Side-chain swaps in a nanobody against ribosome-binding factor A

The target was ribosome-binding factor A from unclassified Deltaproteobacteria.

Target sequence: MSRNLPYNRADRIAQQIYQVAASFIYEDTDDERLIGIQITRAAMTNDLSIARIYFYLDGGKDKQEAAKHALEAKRSGLKHKIGQELLLKIMPRIDFFLDEGVENAERIEEILKNLKSEV

Starting nanobody, numbered sequentially along the chain: QVQLQESGGGLVQPGGSLRLSCAASGFTFSTSNMRWYRQAPGEEREFVAFILAFGGGTNYADSVKGRFTISRDNGKNTLYLQMNSLKPEDTAVYFCVATLFGTRDSWGQGTQVTVSS

This is the structural model for those sequences.
């Protein structure tokens, strides 16, 4: 059983990135590959260097992969919007992932910690 | 304060059915993405299904596809899991999980499902 944990700065920034990403994708509707997409989660390393943004789009793996490529093509625009709306010392690397549900929040945090430690 | 209370678990024979409910309060249920996880004794927690807010879709673990159906009633702040064609390997504690603010998971206490001859 998980209990509510104290927010830290990475969690607060991840929530802000989640909101900016959701708003950005909702307002940018010129790519048919993104119709119906939702941003479902964001997670961030404690040093604020890496943000993982999760999305979901119904309709099968081929459609989901096309949506991922469309998101990746918009990465620079999203970083620009994040920079306008947030006061960050360093812009994080932004990575997009399909929300497959297989990973829980505990595993996501562990994956991010392990990636940081291996650097 | 976020509260998630699962119910509807019990003992059932193989091939039987159960419907789990999760009553939610302390957050805006209708805009929250919701999940079911399960945990058998000695095992790690395992994803079962999710249902996105705003009609964004559902997804299932391969082991339950075609047998389980996740649903929600935003008017009653309740998440459901209809479990059909139950097998002994479905025996576990089932947890309702809410993802808050796109970043934090809040977990219920769990309800036991036991599938045995």
């Amino acid at each position: 059983m998980s209990r509510n944990l104290p927010y830290n700065r990475a969690d607060r920034i991840a929530q802000q990135i989640y909101q900016v990403a959701a708003s950005f994708i909702y307002e940018d509707t010129d790519d048919e590959r993104l119709i119906g997409i939702q941003i479902t989660r964001a997670a961030m390393t404690n040093d604020l260097s890496i943000a993982r943004i999760y999305f979901y789009l119904d309709g099968g793996k081929d459609k989901q992969e096309a949506a991922k490529h469309a998101l990746e093509a918009k990465r620079s625009g999203l970083k620009h919007k994040i920079g306008q709306e947030l006061l960050l010392k360093i812009m994080p690397r932004i990575d997009f992932f399909l929300d497959e549900g297989v990973e829980n929040a505990e595993r996501i945090e562990e994956i991010l910690k392990n990636l940081k430690s291996e650097v | 304060q976020v509260q998630l209370q699962e119910s509807g678990g019990g003992l059932v024979q193989p091939g039987g059915s159960l419907r789990l409910s999760c009553a939610a309060s302390g957050f805006t249920f209708s805009t929250s993405n919701m999940r079911w996880y399960r945990q058998a004794p000695g095992e790690e927690r395992e994803f079962v299904a999710f249902i996105l807010a705003f009609g964004g879709g559902t997804n299932y673990a391969d082991s339950v596809k075609g047998r389980f159906t996740i649903s929600r009633d935003n008017g009653k702040n309740t998440l459901y899991l209809q479990m059909n064609s139950l097998k002994p390997e479905d025996t576990a504690v089932y947890f309702c999980v809410a993802t808050l603010f796109g970043t934090r998971d809040s977990w219920g206490q769990g309800t036991q499902v036991t599938v045995s001859s």

All structures and outcomes here were predicted by computation, and none was measured in an experiment.

The first mutant carried R104->Y in the nanobody's CDR3, where the arginine had rested against target Y7. The modelled interaction got stronger, and this mutant became the incumbent, the best design so far. The tyrosine lay against target R3 and hydrogen-bonded to its backbone, while nanobody Y37 gained a hydrogen bond to the backbone of target V102. A neutral ring probably suited this arginine-bearing stretch better than another positive charge.

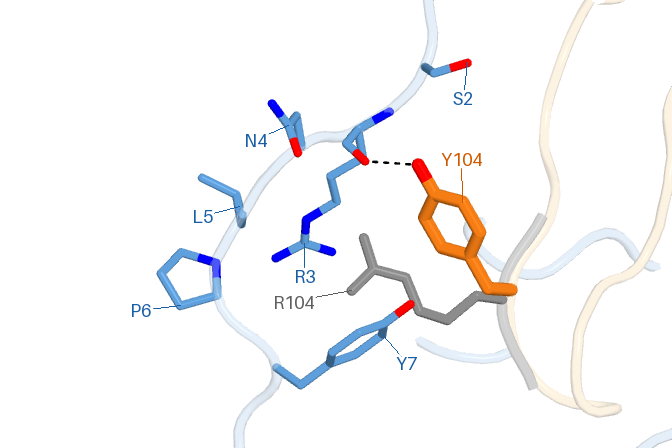
R104->Y is shown with target residues S2 through Y7 in blue, the old side chain in gray and the new one in orange. Here and below, any dashes link polar atoms that lie close in one sampled model; the text goes by what most predictions agree on, which may be fewer bonds.

In CDR2, F54->R replaced a phenylalanine that touched target Q38 and made a backbone hydrogen bond to it. Computed binding was essentially unchanged, so the incumbent stayed. The arginine kept both interactions and also reached target Y26, to no evident benefit.

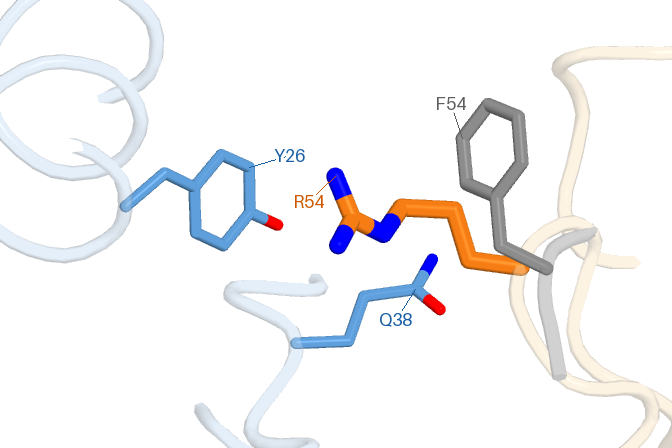
F54->R is shown with target Y26 and Q38.

G55->D + Y104->K changed a CDR2 glycine that only grazed target Q38, along with the tyrosine that engaged target R3. This mutant ranked far lower. It could not be placed reliably on the target, and the pair alone could not show which swap was responsible.

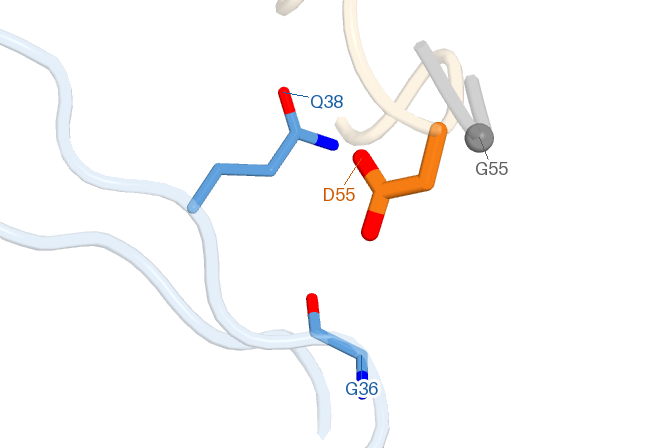
G55->D, overlaid on the incumbent's pose, is shown with target G36 and Q38.

G55->D was then tested alone, again replacing the glycine at the edge of target Q38. It was predicted to be very harmful, with no dependable binding arrangement. The aspartate was thus enough to cause a large loss, perhaps by restricting the loop or bringing in an uncompensated charge.

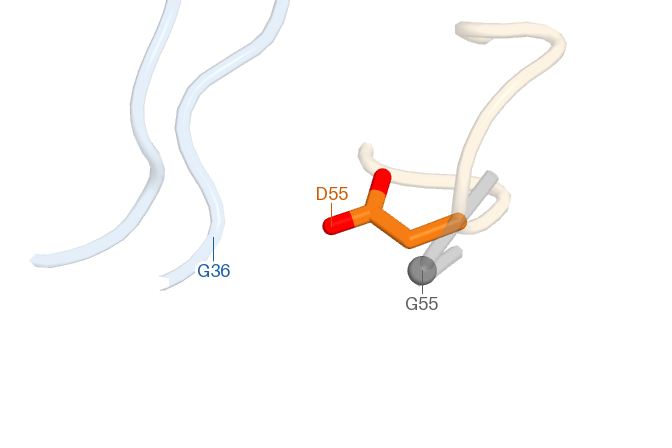
G55->D is shown with target G36.

F54->R + G55->D replaced both the phenylalanine lying against target Q38 and the glycine beside it. Computed binding went up, and the pair joined Y104 in the incumbent. R54 leaned on target Y26 and Q38, and D55 hydrogen-bonded to Q38, although nanobody Y37 lost its bond to target V102. A neutral swap and a damaging one had helped in combination, possibly because the arginine balanced the aspartate's charge.

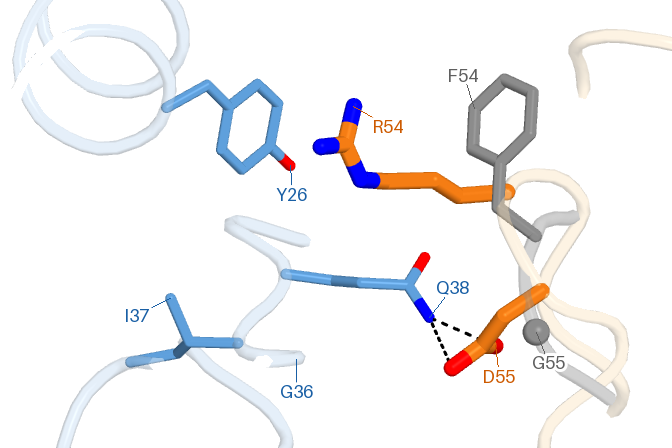
F54->R + G55->D is shown with target Y26, G36, I37 and Q38.

N33->I + T99->I altered a CDR1 asparagine that brushed target T40 and a CDR3 threonine that sat against target R41. The pair was predicted to be harmless but no better, and was not kept. I33 contacted target Q38 and T40, and I99 still met R41. Nanobody A53 and Y104 gained hydrogen bonds, while R54 slipped off target Q38. The added hydrophobic surface brought no apparent net reward.

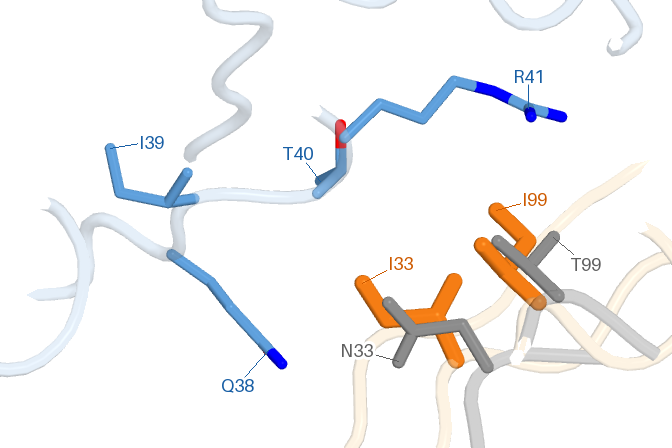
N33->I + T99->I is shown with target Q38, I39, T40 and R41.

G57->T put a side chain on a CDR2 position that had no consistent contact with the target. The result was expected to be a stronger binder and became the incumbent. The threonine settled against target Y56, and framework R45 of the nanobody gained a salt bridge with target E106. A small branched side chain plausibly filled unused space beside the tyrosine ring.

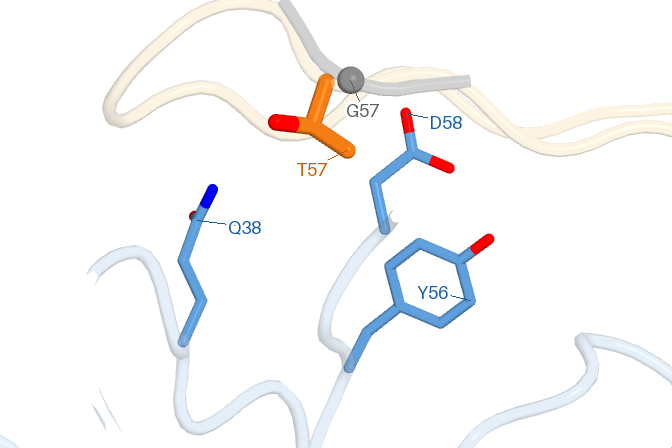
G57->T is shown with target Q38, Y56 and D58.

L52->H replaced the CDR2 leucine nestled among Q38, T40 and Y56 on the target's strands. The modelled interaction got much weaker, and no trustworthy complex emerged. A flat, polar ring probably fitted this patch less well than the compact, nonpolar leucine.

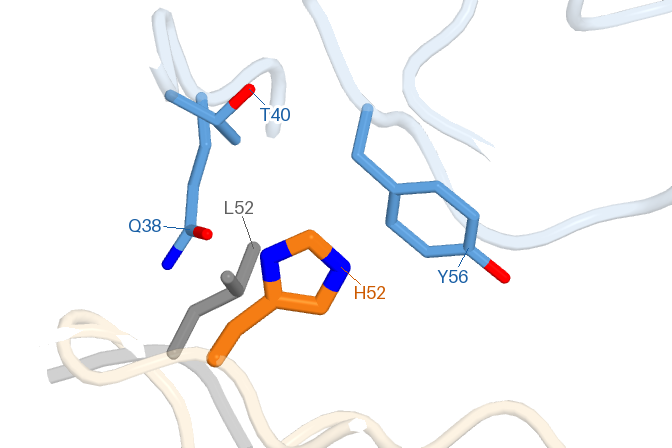
L52->H is shown with target Q38, T40 and Y56.

F50->M + R54->K changed two CDR2 residues: the phenylalanine covering target Y56, D99 and G101, and the arginine against target Y26 and Q38. Computed binding dropped sharply. The nanobody shifted, with M50 missing target G101 and K54 missing Y26. Its Y37 also left target N104, its R45 lost the salt bridge, and its N59 lost a hydrogen bond to the backbone of target E100. Both swaps removed flat groups useful for packing, but their effects could not be separated.

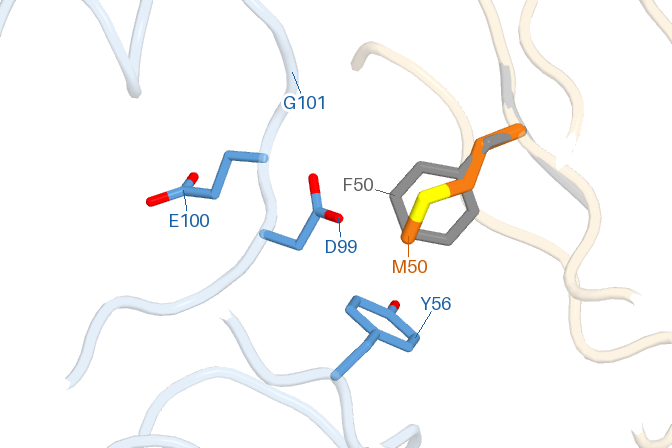
F50->M is shown with target Y56, D99, E100 and G101.

In CDR3, G102->F replaced a glycine whose backbone hydrogen-bonded to that of target A42. The mutant was expected to be a much weaker binder. The backbone bond survived, the ring reached target Y18, and nanobody N33 and R54 gained hydrogen bonds. However, nanobody R45, F50 and N59 lost contacts with target E106, G101 and E100, respectively. Accommodating bulk here seemed to disturb the rest of the interface.

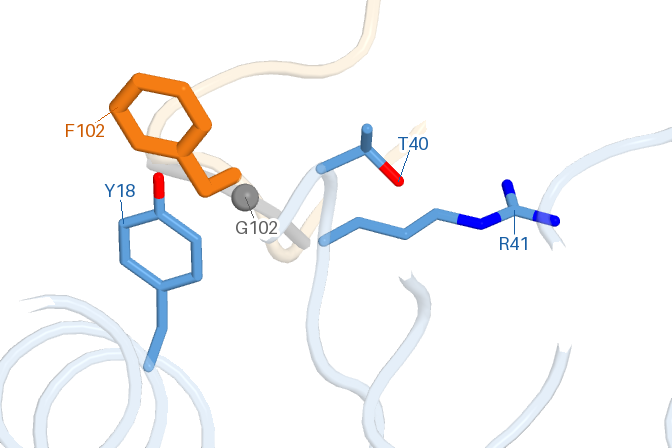
G102->F is shown with target Y18, T40 and R41.

F50->L + L52->F exchanged the two CDR2 side chains flanking target Y56, the first also touching target D99 and G101 and the second Q38 and T40. The mutant ranked much lower. F52 kept the leucine's partners, but L50 made no lasting contact, and new interactions from nanobody R54, T99 and F101 did not compensate. Losing the ring at position 50 was a plausible cause, though neither swap was tested alone.

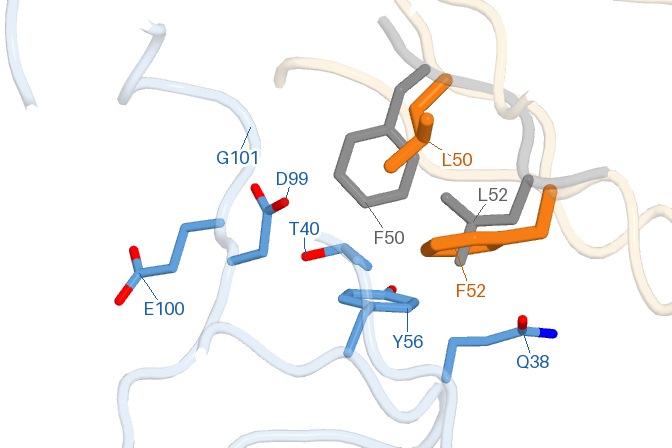
F50->L + L52->F is shown with target Q38, T40, Y56, D99, E100 and G101.

R35->D reversed the charge of a CDR1 arginine that formed a salt bridge with target D99 while sitting near the like-charged target R41. Computed binding fell steeply, and no reliable placement was found. Any attraction to R41 was presumably outweighed by losing the bridge and facing D99 with another acid.

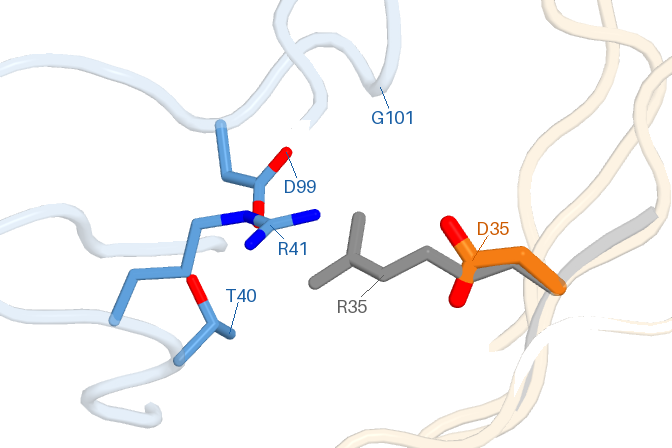
R35->D, overlaid on the incumbent's pose, is shown with target T40, R41, D99 and G101.

R35->N put a short, neutral amide in place of the same arginine between target D99 and R41. This too was predicted to be very harmful. The asparagine found no stable partner, and although nanobody T99 gained a hydrogen bond to target R41, its Y37, R45 and F50 all lost contacts. The salt bridge appeared to be worth more than relief from the nearby positive charge.

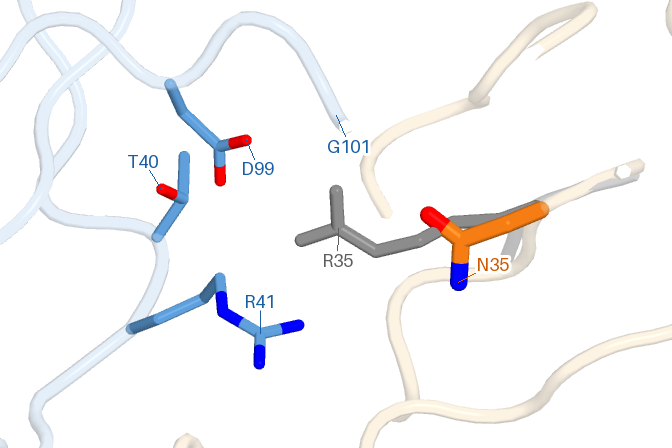
R35->N is shown with target T40, R41, D99 and G101.

G102->L returned to the CDR3 glycine paired with the backbone of target A42. The modelled interaction became far weaker, leaving the nanobody without a well-defined position. Together with the phenylalanine result, this suggested little room for a large side chain where the backbones met.

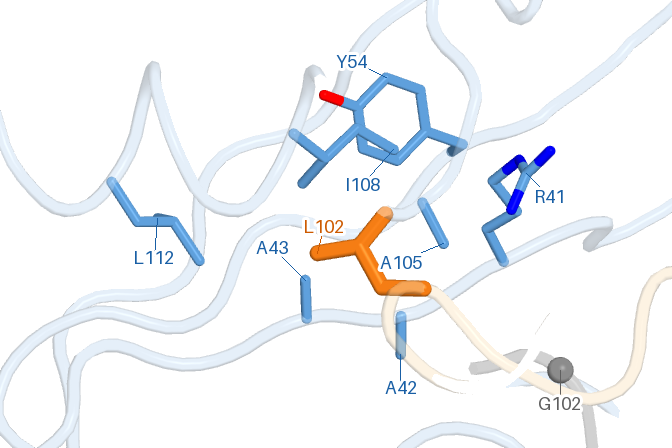
G102->L, overlaid on the incumbent's pose, is shown with target R41, A42, A43, Y54, A105, I108 and L112.

L52->K placed a lysine where the CDR2 leucine touched target Q38, T40 and Y56. The mutant ranked far below the incumbent and yielded no credible complex. Burying a charge against these uncharged residues was probably costly, in keeping with the poor showing of polar histidine.

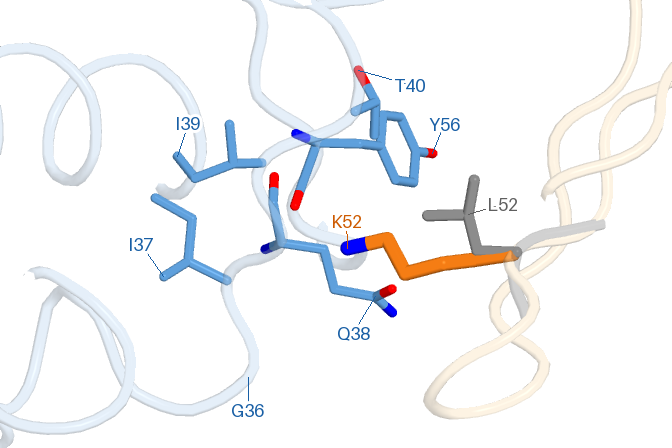
L52->K is shown with target G36 through T40 and Y56.

R35->Q tried a longer amide in place of the CDR1 arginine bridging to target D99. Computed binding went down heavily. The glutamine touched target V102 and hydrogen-bonded to its backbone. Nanobody Y37 also moved to V102, abandoning target G101 and N104, and R45 lost its bridge to target E106. None of the replacements at position 35 supplied a positive charge for D99, which likely explained their shared outcome.

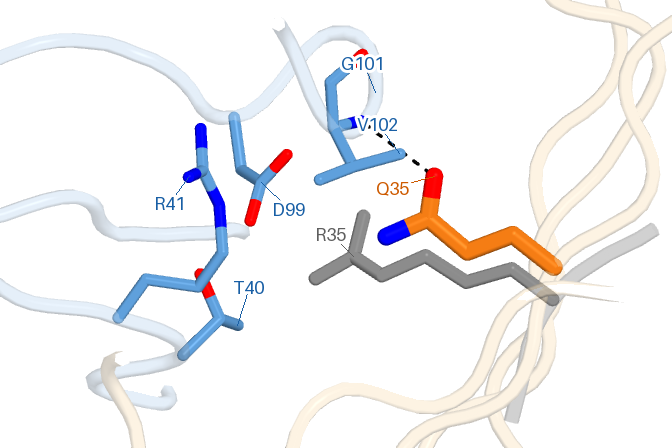
R35->Q is shown with target T40, R41, D99, G101 and V102.

T103->M lengthened a CDR3 residue lying against A14 and Q15 on a target helix. It was expected to make a far weaker binder. The methionine retained both contacts and added target D11, which nanobody Y104 now touched as well. These contacts did not explain the loss.

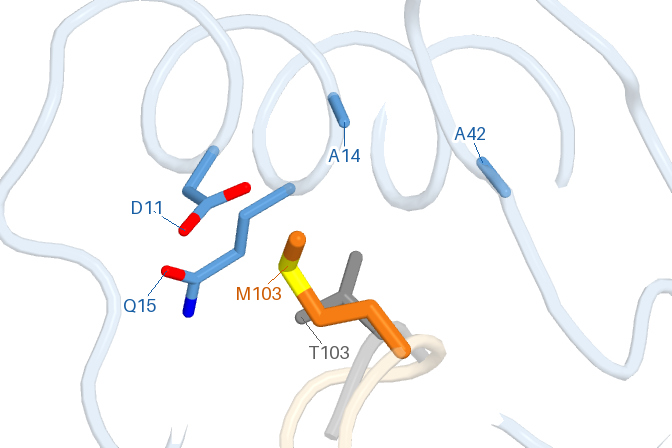
T103->M is shown with target D11, A14, Q15 and A42.

The best design overall carried F54->R + G55->D + G57->T + R104->Y. It ranked far higher than the starting nanobody, and its interface was predicted with confidence.

Final sequence: QVQLQESGGGLVQPGGSLRLSCAASGFTFSTSNMRWYRQAPGEEREFVAFILARDGTTNYADSVKGRFTISRDNGKNTLYLQMNSLKPEDTAVYFCVATLFGTYDSWGQGTQVTVSS

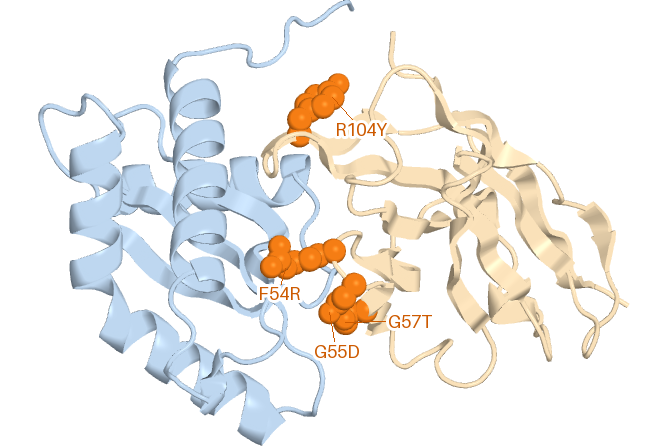
The final complex is shown with the target in pale blue, the nanobody in pale orange and the changed side chains as orange spheres.

The predictions favored a binder that covered the target's strands with nonpolar side chains: leucine at 52 against target Q38, T40 and Y56, a small threonine at 57 beside Y56, and probably an aromatic ring at 50. They favored arginine at binder position 35 for target D99, despite the nearby target R41. Salt bridges from binder D105 to target R41 and binder R45 to target E106 also supported the modelled interface, though neither position was varied. In CDR3, the preferred residues were glycine at 102 against the backbone of target A42, threonine at 103 against the helix, and tyrosine at 104 against target R3. Near target Y26 and Q38, binder D55 was favored only alongside R54.

The predictions argued against polar or charged residues at binder position 52, removing the positive charge at 35, bulk at 102 and methionine at 103. New contacts alone were a poor guide, since several mutants gained them and still lost much of their computed binding.